The starting design was a 93-residue minibinder directed at [ribosomal protein bS18]-alanine N-acetyltransferase from Eubacterium. All structures and binding outcomes described here were computed, not measured in the laboratory.

Target sequence: MNSRKMMPQDAGALNKLCEACGLSPWSEESFLGEVDNPVAQYIVLEEAGEILGFAGIWCVVDEAQVMNIGVAPRGQGRGLGKQLMKALMAEGRSHSCVVMTLEVKAGNTRAISLYEGLGFERNGLRKDYYPDHSDGILMIKSLVEEADTHE

Starting binder sequence: MRFFVYLIELLIRRRGRFSEEAMEEFSRRLDEIDENADDPDSWEELRELAEEAKPYFSPKNREKFEILVDVIFKRAEQMEENGDDFYPNFLNQ

Folding the sequences together gives this model.
């Protein structure tokens, strides 16, 4: 399993990965736009030439906003979601980000459990946030005290 | 749009030098824009708000704020042209 930066030629595979996962898929053009985005940092997890997962952040001043994270069906159940989140936290730190924030559908209990296990805390609620009228839960984690939180 | 409203609010609250009165007014306007996120005119209202917020940042942070605002609106326009709704995608399982 290799972790690497997203490249323009990945856009088609990422579009298909999102469709396979039932995520709200971005077009290839929208993924390409993230390659040229000066605040975006995207990574992929690759195994034998197949992309099994991807994730990205926007580094907004000193805050890392999680934009996307997805794991292909074939890669699910292997801890890749946790691996991706740890890679994003490292990426955020390398860009001097002091917090990481994300939004997750209130009904996505598996993702929420993963984020809580990684030290994210619930930090707000956005009612009727998603197009399907589900609520969005805001979650936040400090990146500055990561080394000091091994208590 | 609502995600971008959140990003601008975050910058204002965390990096701006707003009096309590100015913060209340900008927060009220951001809430109104968020409530009307279905209206295409709300994009112009958000842009105007961002322009009016500039003087409340230090010169150094103002430059960073301007860059981020430009990125936000460029990406929003591109994604709208592509027929994409911008909402963060998260783990499905």
């Amino acid at each position: 399993m290799n972790s690497r930066k997203m490249m323009p030629q990945d856009a088609g595979a990422l579009n298909k990965l999102c469709e396979a996962c039932g995520l709200s898929p971005w077009s290839e053009e929208s993924f390409l736009g993230e390659v040229d985005n000066p605040v975006a940092q995207y990574i992929v997890l690759e195994e034998a030439g197949e992309i099994l997962g991807f994730a990205g952040i926007w580094c907004v001043v000193d805050e890392a906003q999680v934009m996307n994270i997805g794991v292909a069906p074939r890669g699910q159940g292997r801890g890749l979601g946790k691996q991706l989140m740890k890679a994003l936290m490292a990426e955020g730190r390398s860009h001097s980000c002091v917090v990481m924030t994300l939004e997750v559908k209130a009904g996505n209990t598996r993702a929420i459990s993963l984020y809580e296990g990684l030290g994210f805390e619930r930090n707000g609620l956005r009612k009727d946030y998603y197009p399907d009228h589900s609520d969005g839960i805001l979650m936040i984690k400090s990146l500055v005290e990561e080394a000091d939180t091994h208590e | 749009m609502r995600f971008f409203v959140y990003l601008i609010e975050l910058l204002i609250r965390r990096r701006g030098r707003f009096s309590e009165e100015a913060m209340e007014e900008f927060s009220r306007r951001l809430d109104e824009i968020d409530e009307n996120a279905d209206d295409p005119d709300s994009w112009e209202e958000l842009r105007e708000l961002a322009e009016e917020a500039k003087p409340y940042f230090s010169p150094k942070n103002r430059e960073k704020f301007e860059i981020l605002v430009d990125v936000i609106f460029k990406r929003a326009e591109q994604m709208e042209e592509n027929g994409d709704d911008f909402y963060p995608n998260f783990l499905n399982q």

The binder's first helix lay across the target's strands, with Phe4 and Leu7 against target Trp58, and Arg14 and Arg15 paired with the acidic patch formed by target Asp62 and Glu63. Its fourth helix reached the target's Ser30, Glu34 and Val60. The C-terminal loop ran past target Trp26 and Ser27, then formed backbone hydrogen bonds with the target strand carrying Met67 and Ile69. This design was the first baseline, and each variant was compared with the best design up to that point.

## F4L and P88Y

Predicted binding by the F4L/P88Y variant trailed that of the baseline. Binder Phe4 had rested against target Trp58, whereas the smaller leucine found no steady partner. Tyr88, like the proline before it, only grazed the target. The lost aromatic contact was a plausible cause, although the swaps were not separated.

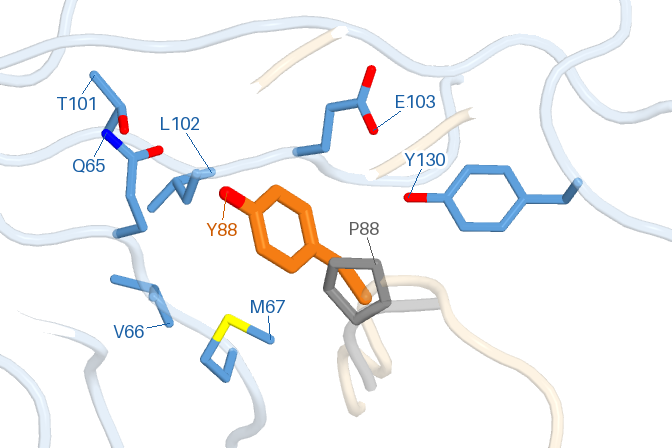
P88Y near target Met67, Glu103 and Tyr130, with the old side chain in gray, the new one in orange and target residues in blue. The close-ups each come from a single predicted structure, whose polar contacts are dashed; the text follows the consensus of the predictions, so the two can differ.

## R15W and D84H

In the computational screen, R15W with D84H was predicted to weaken binding. Binder Trp15 exchanged salt bridges with target Asp62 and Glu63 for a nonpolar contact with Val61. Binder Asp84 had hydrogen-bonded to target Ser27 and Ser30, but histidine made no lasting contact. A carboxylate suits serine hydroxyls well, so losing it may have been the costly change.

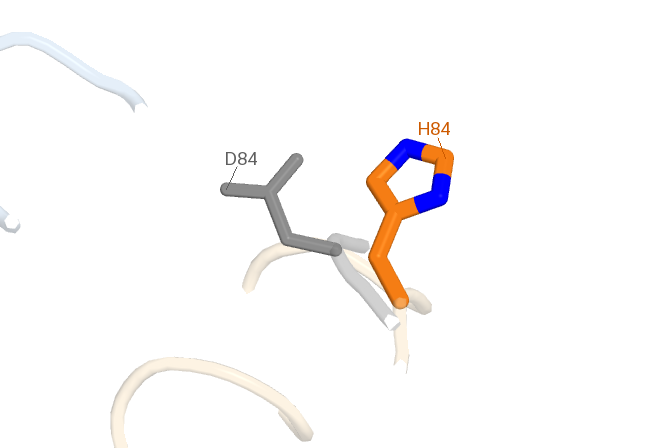
D84H, with the old binder laid onto the new pose and no target residue close enough to be drawn.

## L10K and R75Q

The predicted outcome of L10K and R75Q for engagement of the target was an improvement. Binder Leu10 had scarcely reached the target, while lysine hydrogen-bonded to its Gln65 and Thr101. Binder Gln75 replaced the arginine's salt bridge to target Glu34 with a hydrogen bond and stayed against Trp58. The long, polar lysine probably suited its surroundings better than leucine, though neither swap was tested alone. This variant became the baseline.

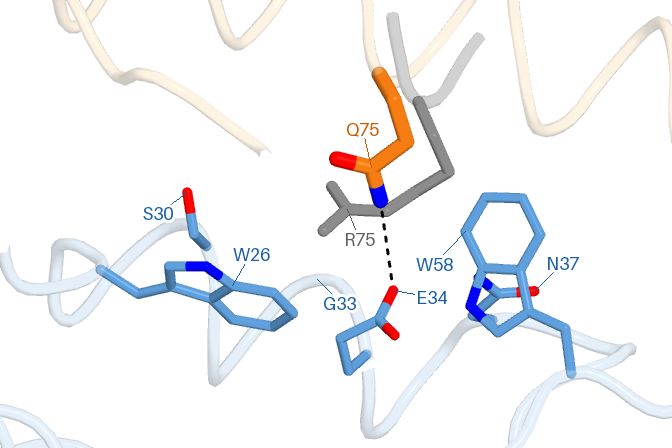
R75Q among target Ser30, Gly33, Glu34 and Trp58.

## Y6W and K64V

With Y6W and K64V present, the binder's hold on the target was expected to loosen. Binder Trp6 lay against target Arg126 as the tyrosine had, and binder Val64 kept the lysine's contact with target Val61. These largely unchanged contacts did not explain the decline.

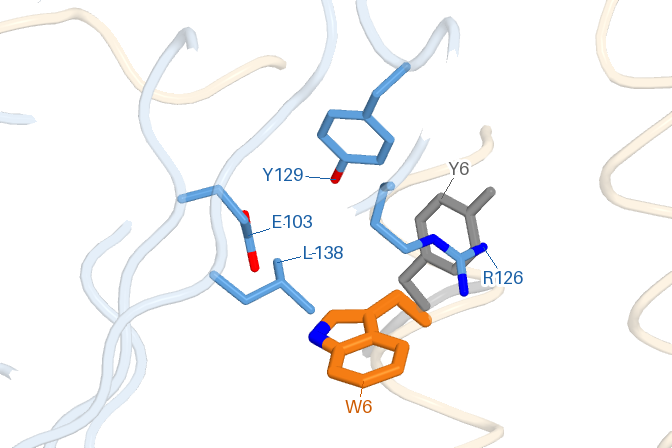
Y6W near target Glu103, Arg126, Tyr129 and Leu138.

## E48D and N89S

In the E48D/N89S variant, modelled recognition of the target was about equal to the baseline's. Binder position 48, in the third helix, made no steady target contact with either acid. Binder Asn89 sat only loosely against the target in this baseline, and serine formed a backbone hydrogen bond with target Ile69. That bond required no particular side chain and came with no evident gain.

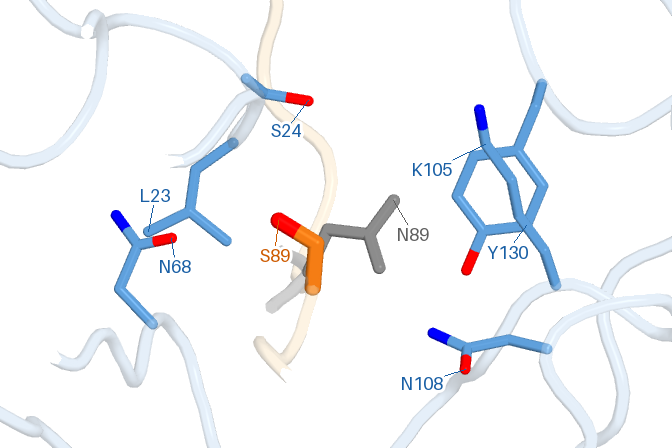
N89S near target Leu23, Ser24 and Asn68.

## L11I and L91E

Predicted binding by the L11I/L91E variant resembled that of the baseline. Binder Ile11 kept the contact with target Val60 but lost that with Glu63. In the loop, Glu91 gave up the leucine's backbone bond to target Ile69 and leaned on Leu23 instead. The loop may have been adaptable, or the swaps may have offset each other; neither was kept here.

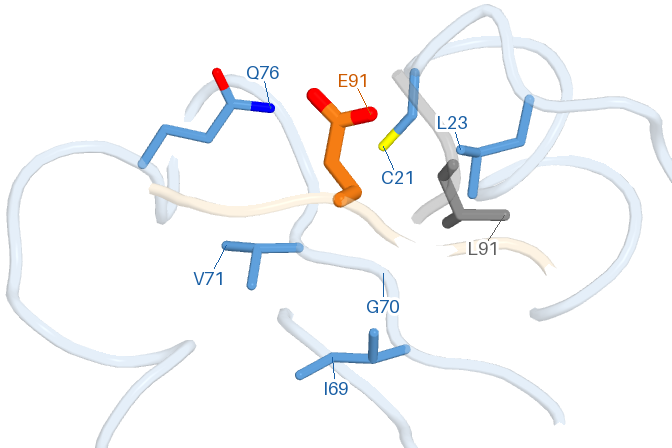
L91E near target Leu23, Ile69 and Gly70, with the old binder laid onto the new pose.

## R15H and Q78Y

R15H with Q78Y was predicted to leave binding essentially unchanged. Binder His15 hydrogen-bonded to target Asp62 and Glu63 in place of the salt bridges, while neighbouring binder Arg14 gained a bridge to Asp62. Binder Tyr78 stayed against target Glu29 without the glutamine's backbone hydrogen bond. The acidic patch apparently did not need an arginine at position 15.

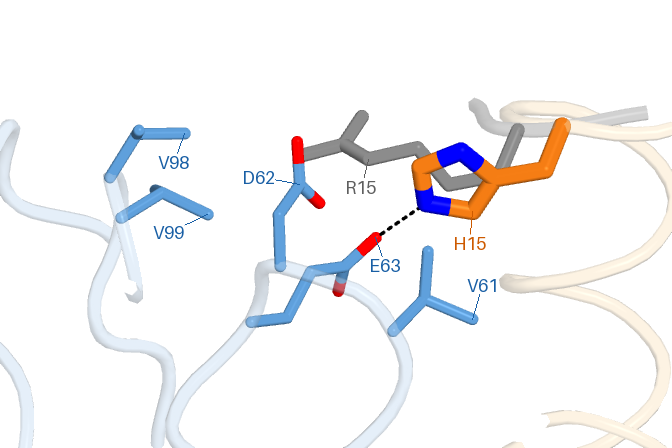
R15H beside target Val61, Asp62 and Glu63.

## F3W, Y87D and N89Y

For F3W, Y87D and N89Y together, the computed outcome was a loss of engagement. Binder Trp3 retained target Gln65 and Met67 and traded Glu103 for Trp58. Binder Asp87 lost the tyrosine's contact with target Pro131, while binder Tyr89 reached target Leu23 and Lys105. A short, charged residue may have suited the target's tyrosine-rich loop poorly, but either of the bulkier substitutions could also have been responsible.

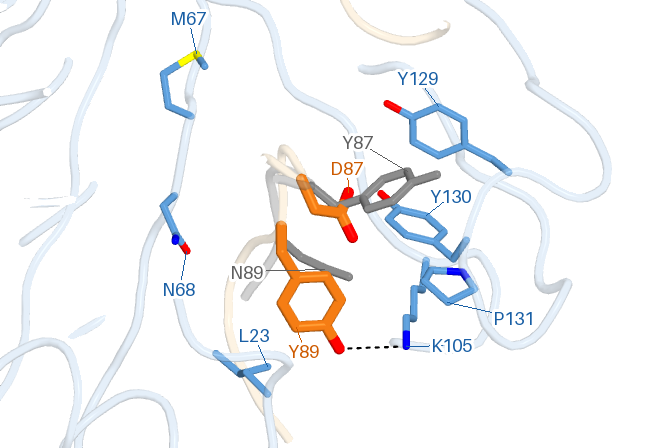
N89Y and Y87D near target Leu23, Lys105, Tyr130 and Pro131.

## L11I and L68F

With L11I and L68F present, the binder's hold was expected to tighten. Binder Ile11 added target Val61 to the leucine's contacts with Val60 and Glu63. Binder Phe68 met target Trp58 and Val60 as leucine had, but with a broader, aromatic surface. Because L11I had brought no gain alongside L91E, the phenylalanine or the pairing may have mattered by filling this hydrophobic patch more fully. Both swaps entered the baseline.

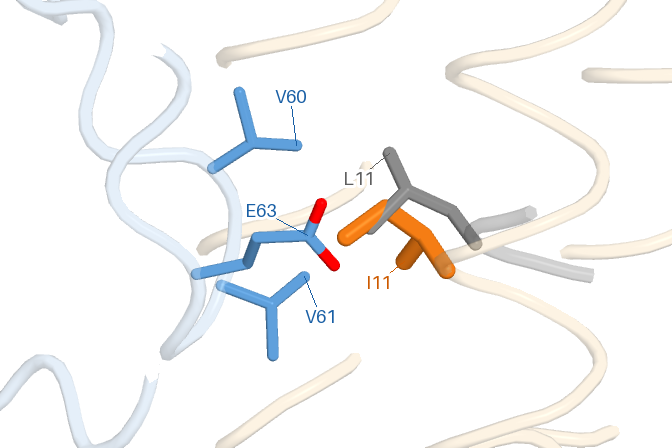
L11I against target Val60, Val61 and Glu63.

## F3M and Y87L

Modelled recognition of the target by the F3M/Y87L variant matched the baseline's closely. Binder Met3 kept target Met67 but lost Gln65. Binder Leu87 kept target Pro131 while giving up the tyrosine's contacts with Tyr129 and Tyr130, including a backbone hydrogen bond. Neither aromatic ring therefore appeared essential.

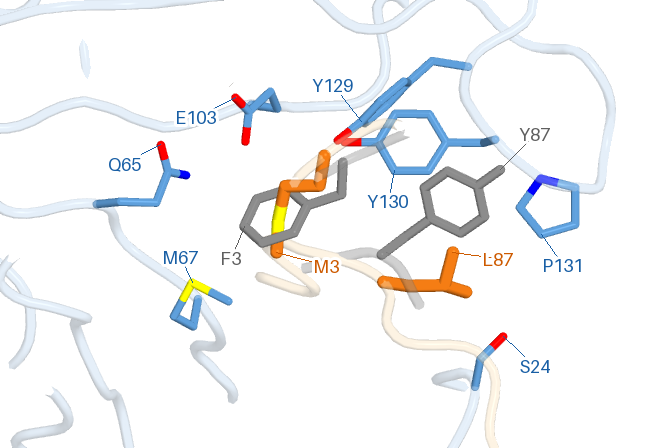
Y87L and F3M near target Gln65, Met67, Tyr129, Tyr130 and Pro131.

## I11E and Q78A

Predicted binding by the I11E/Q78A variant fell below that of the baseline. Binder Glu11 lost the isoleucine's contacts with target Val60 and Val61 and brought a negative charge close to target Glu63. Binder Ala78 lost the hydrogen bond to the backbone of target Glu29. Since Tyr78 had given up that bond without apparent cost, repulsion and lost packing at position 11 were the likelier causes.

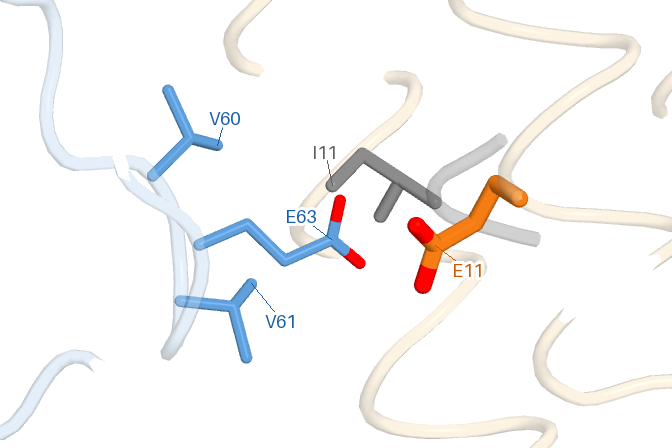
I11E near target Val60, Val61 and Glu63.

## Y6H and F90G

The screen predicted little change in binding from Y6H with F90G. Binder His6 remained against target Arg126 but lost Tyr129. Glycine removed the contacts of binder Phe90 with target Glu103, Val104 and Tyr130, yet nearby binder residues 89, 91 and 92 gained hydrogen bonds to target Ser24, Tyr115 and Val71, respectively. A more flexible loop may have compensated for the missing ring.

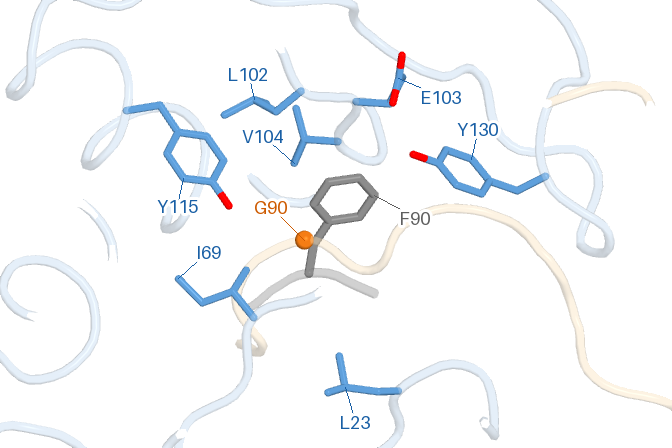
F90G among target Ile69, Glu103, Val104, Tyr115 and Tyr130.

## R15W, Y87Q and F90G

The predicted result of combining R15W, Y87Q and F90G was better engagement of the target. Binder Trp15 spread over target Val61, Asp62, Glu63 and Val98 and hydrogen-bonded to Glu63, while binder Lys64 took up a salt bridge to Asp62. Binder Gln87 stayed against target Tyr130 and Pro131 and made a backbone hydrogen bond to Trp26. With Gly90, binder Leu91 again bonded to target Tyr115.

No single swap could be credited: R15W had fared worse alongside D84H, and F90G had been neutral alongside Y6H. The indole's broad contact and the resettled loop may both have helped. All three swaps were carried forward.

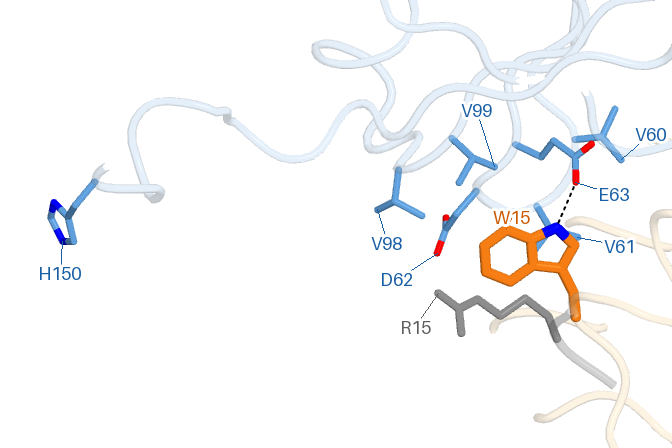
R15W against target Val61, Asp62, Glu63 and Val98.

## D84L and N89S

With D84L and N89S present, the binder's hold was expected to slacken. Binder Leu84 could not reproduce the aspartate's hydrogen bonds to target Ser27 and Ser30, and merely brushed Pro25. Binder Ser89 preserved the asparagine's hydrogen bonds to target Ser24, Met67 and Asn68, though with less packing. As N89S had been tolerated earlier and the D84H variant had also declined, the loss of Asp84 was the more probable cause.

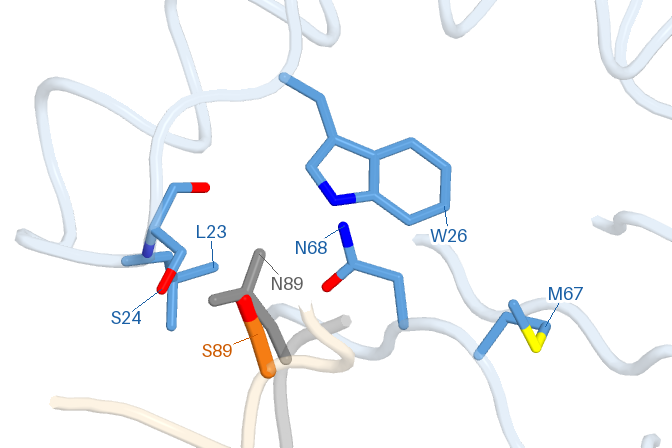
N89S near target Leu23, Ser24, Met67 and Asn68.

## F4W and I11V

In the F4W/I11V variant, modelled recognition was poorer than in the baseline. Binder Trp4 still met target Trp58, and the shorter binder Val11 kept target Val60 but no longer reached Glu63. Valine may have underfilled its site, or tryptophan may have fitted less well than phenylalanine; the contacts did not settle which.

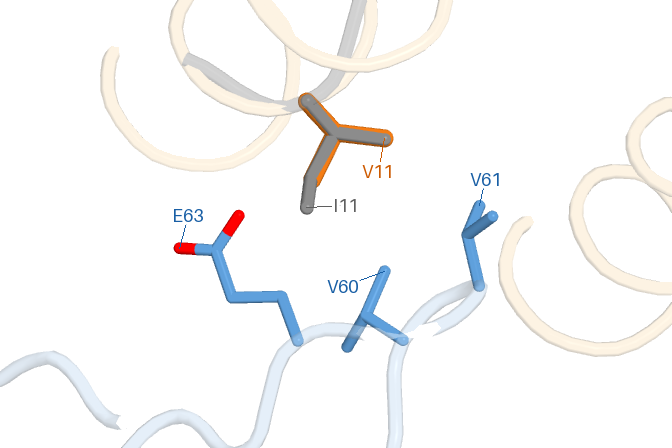
I11V beside target Val60, Val61 and Glu63.

## V71A and Q78I

Predicted binding by the V71A/Q78I variant was comparable to the baseline's. Binder Ala71 kept target Trp58 but lost the valine's contacts with Asn37, Pro38 and Val39. Meanwhile binder Ile78 settled against target Glu29, and binder Ile72 gained contact with Trp58. These additions may have balanced the losses, and the baseline was retained.

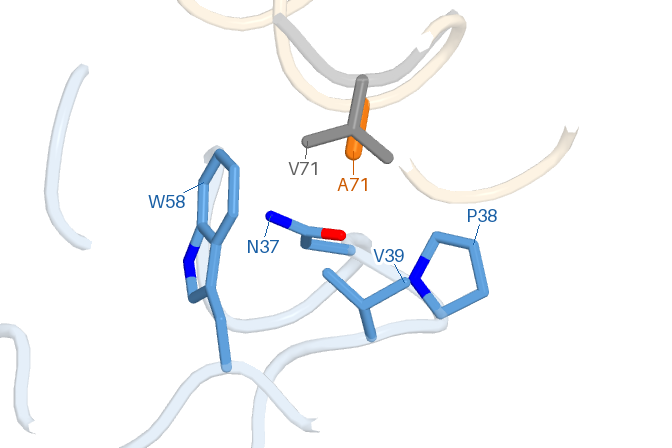
V71A near target Asn37, Pro38, Val39 and Trp58.

## The final design and what the target favors

The best design carried L10K, L11I, R15W, L68F, R75Q, Y87Q and F90G. Its predicted binding was far better than that of the starting design, and its interface was modelled with confidence.

Final binder sequence: MRFFVYLIEKIIRRWGRFSEEAMEEFSRRLDEIDENADDPDSWEELRELAEEAKPYFSPKNREKFEIFVDVIFKQAEQMEENGDDFQPNGLNQ

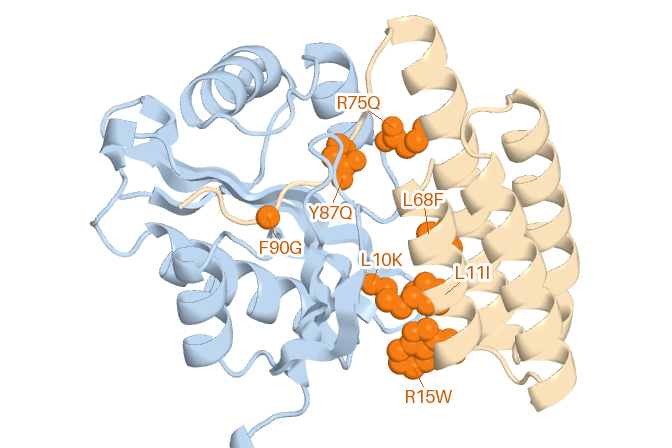
The final complex, with the target in pale blue, the binder in pale orange and side chains that differ from the start as orange spheres.

Because swaps always came in groups, preferences at single positions remained inferences. The predictions favored hydrophobic cover for target Trp58 and Val60, supplied by binder Phe4, Leu7, Ile11 and Phe68. Around the target's Asp62, Glu63, Gln65 and Glu103, they favored long hydrogen-bond donors, chiefly binder Lys10, Arg14 and Lys64, with Trp15 also covering the adjacent target valines. A neutral glutamine at binder position 75 sufficed for target Glu34.

In the binder's loop, the predictions favored Asp84 facing target Ser27 and Ser30, Phe86 against target Trp26 and Met67, and backbone hydrogen bonds from positions 87, 89 and 91. Large rings at binder positions 3, 87 and 90 appeared dispensable. The changes to avoid, judging from the computed losses, were an acid at binder position 11, replacement of Asp84 and, less certainly, valine at 11, aspartate at 87 or a smaller or larger residue in place of Phe4.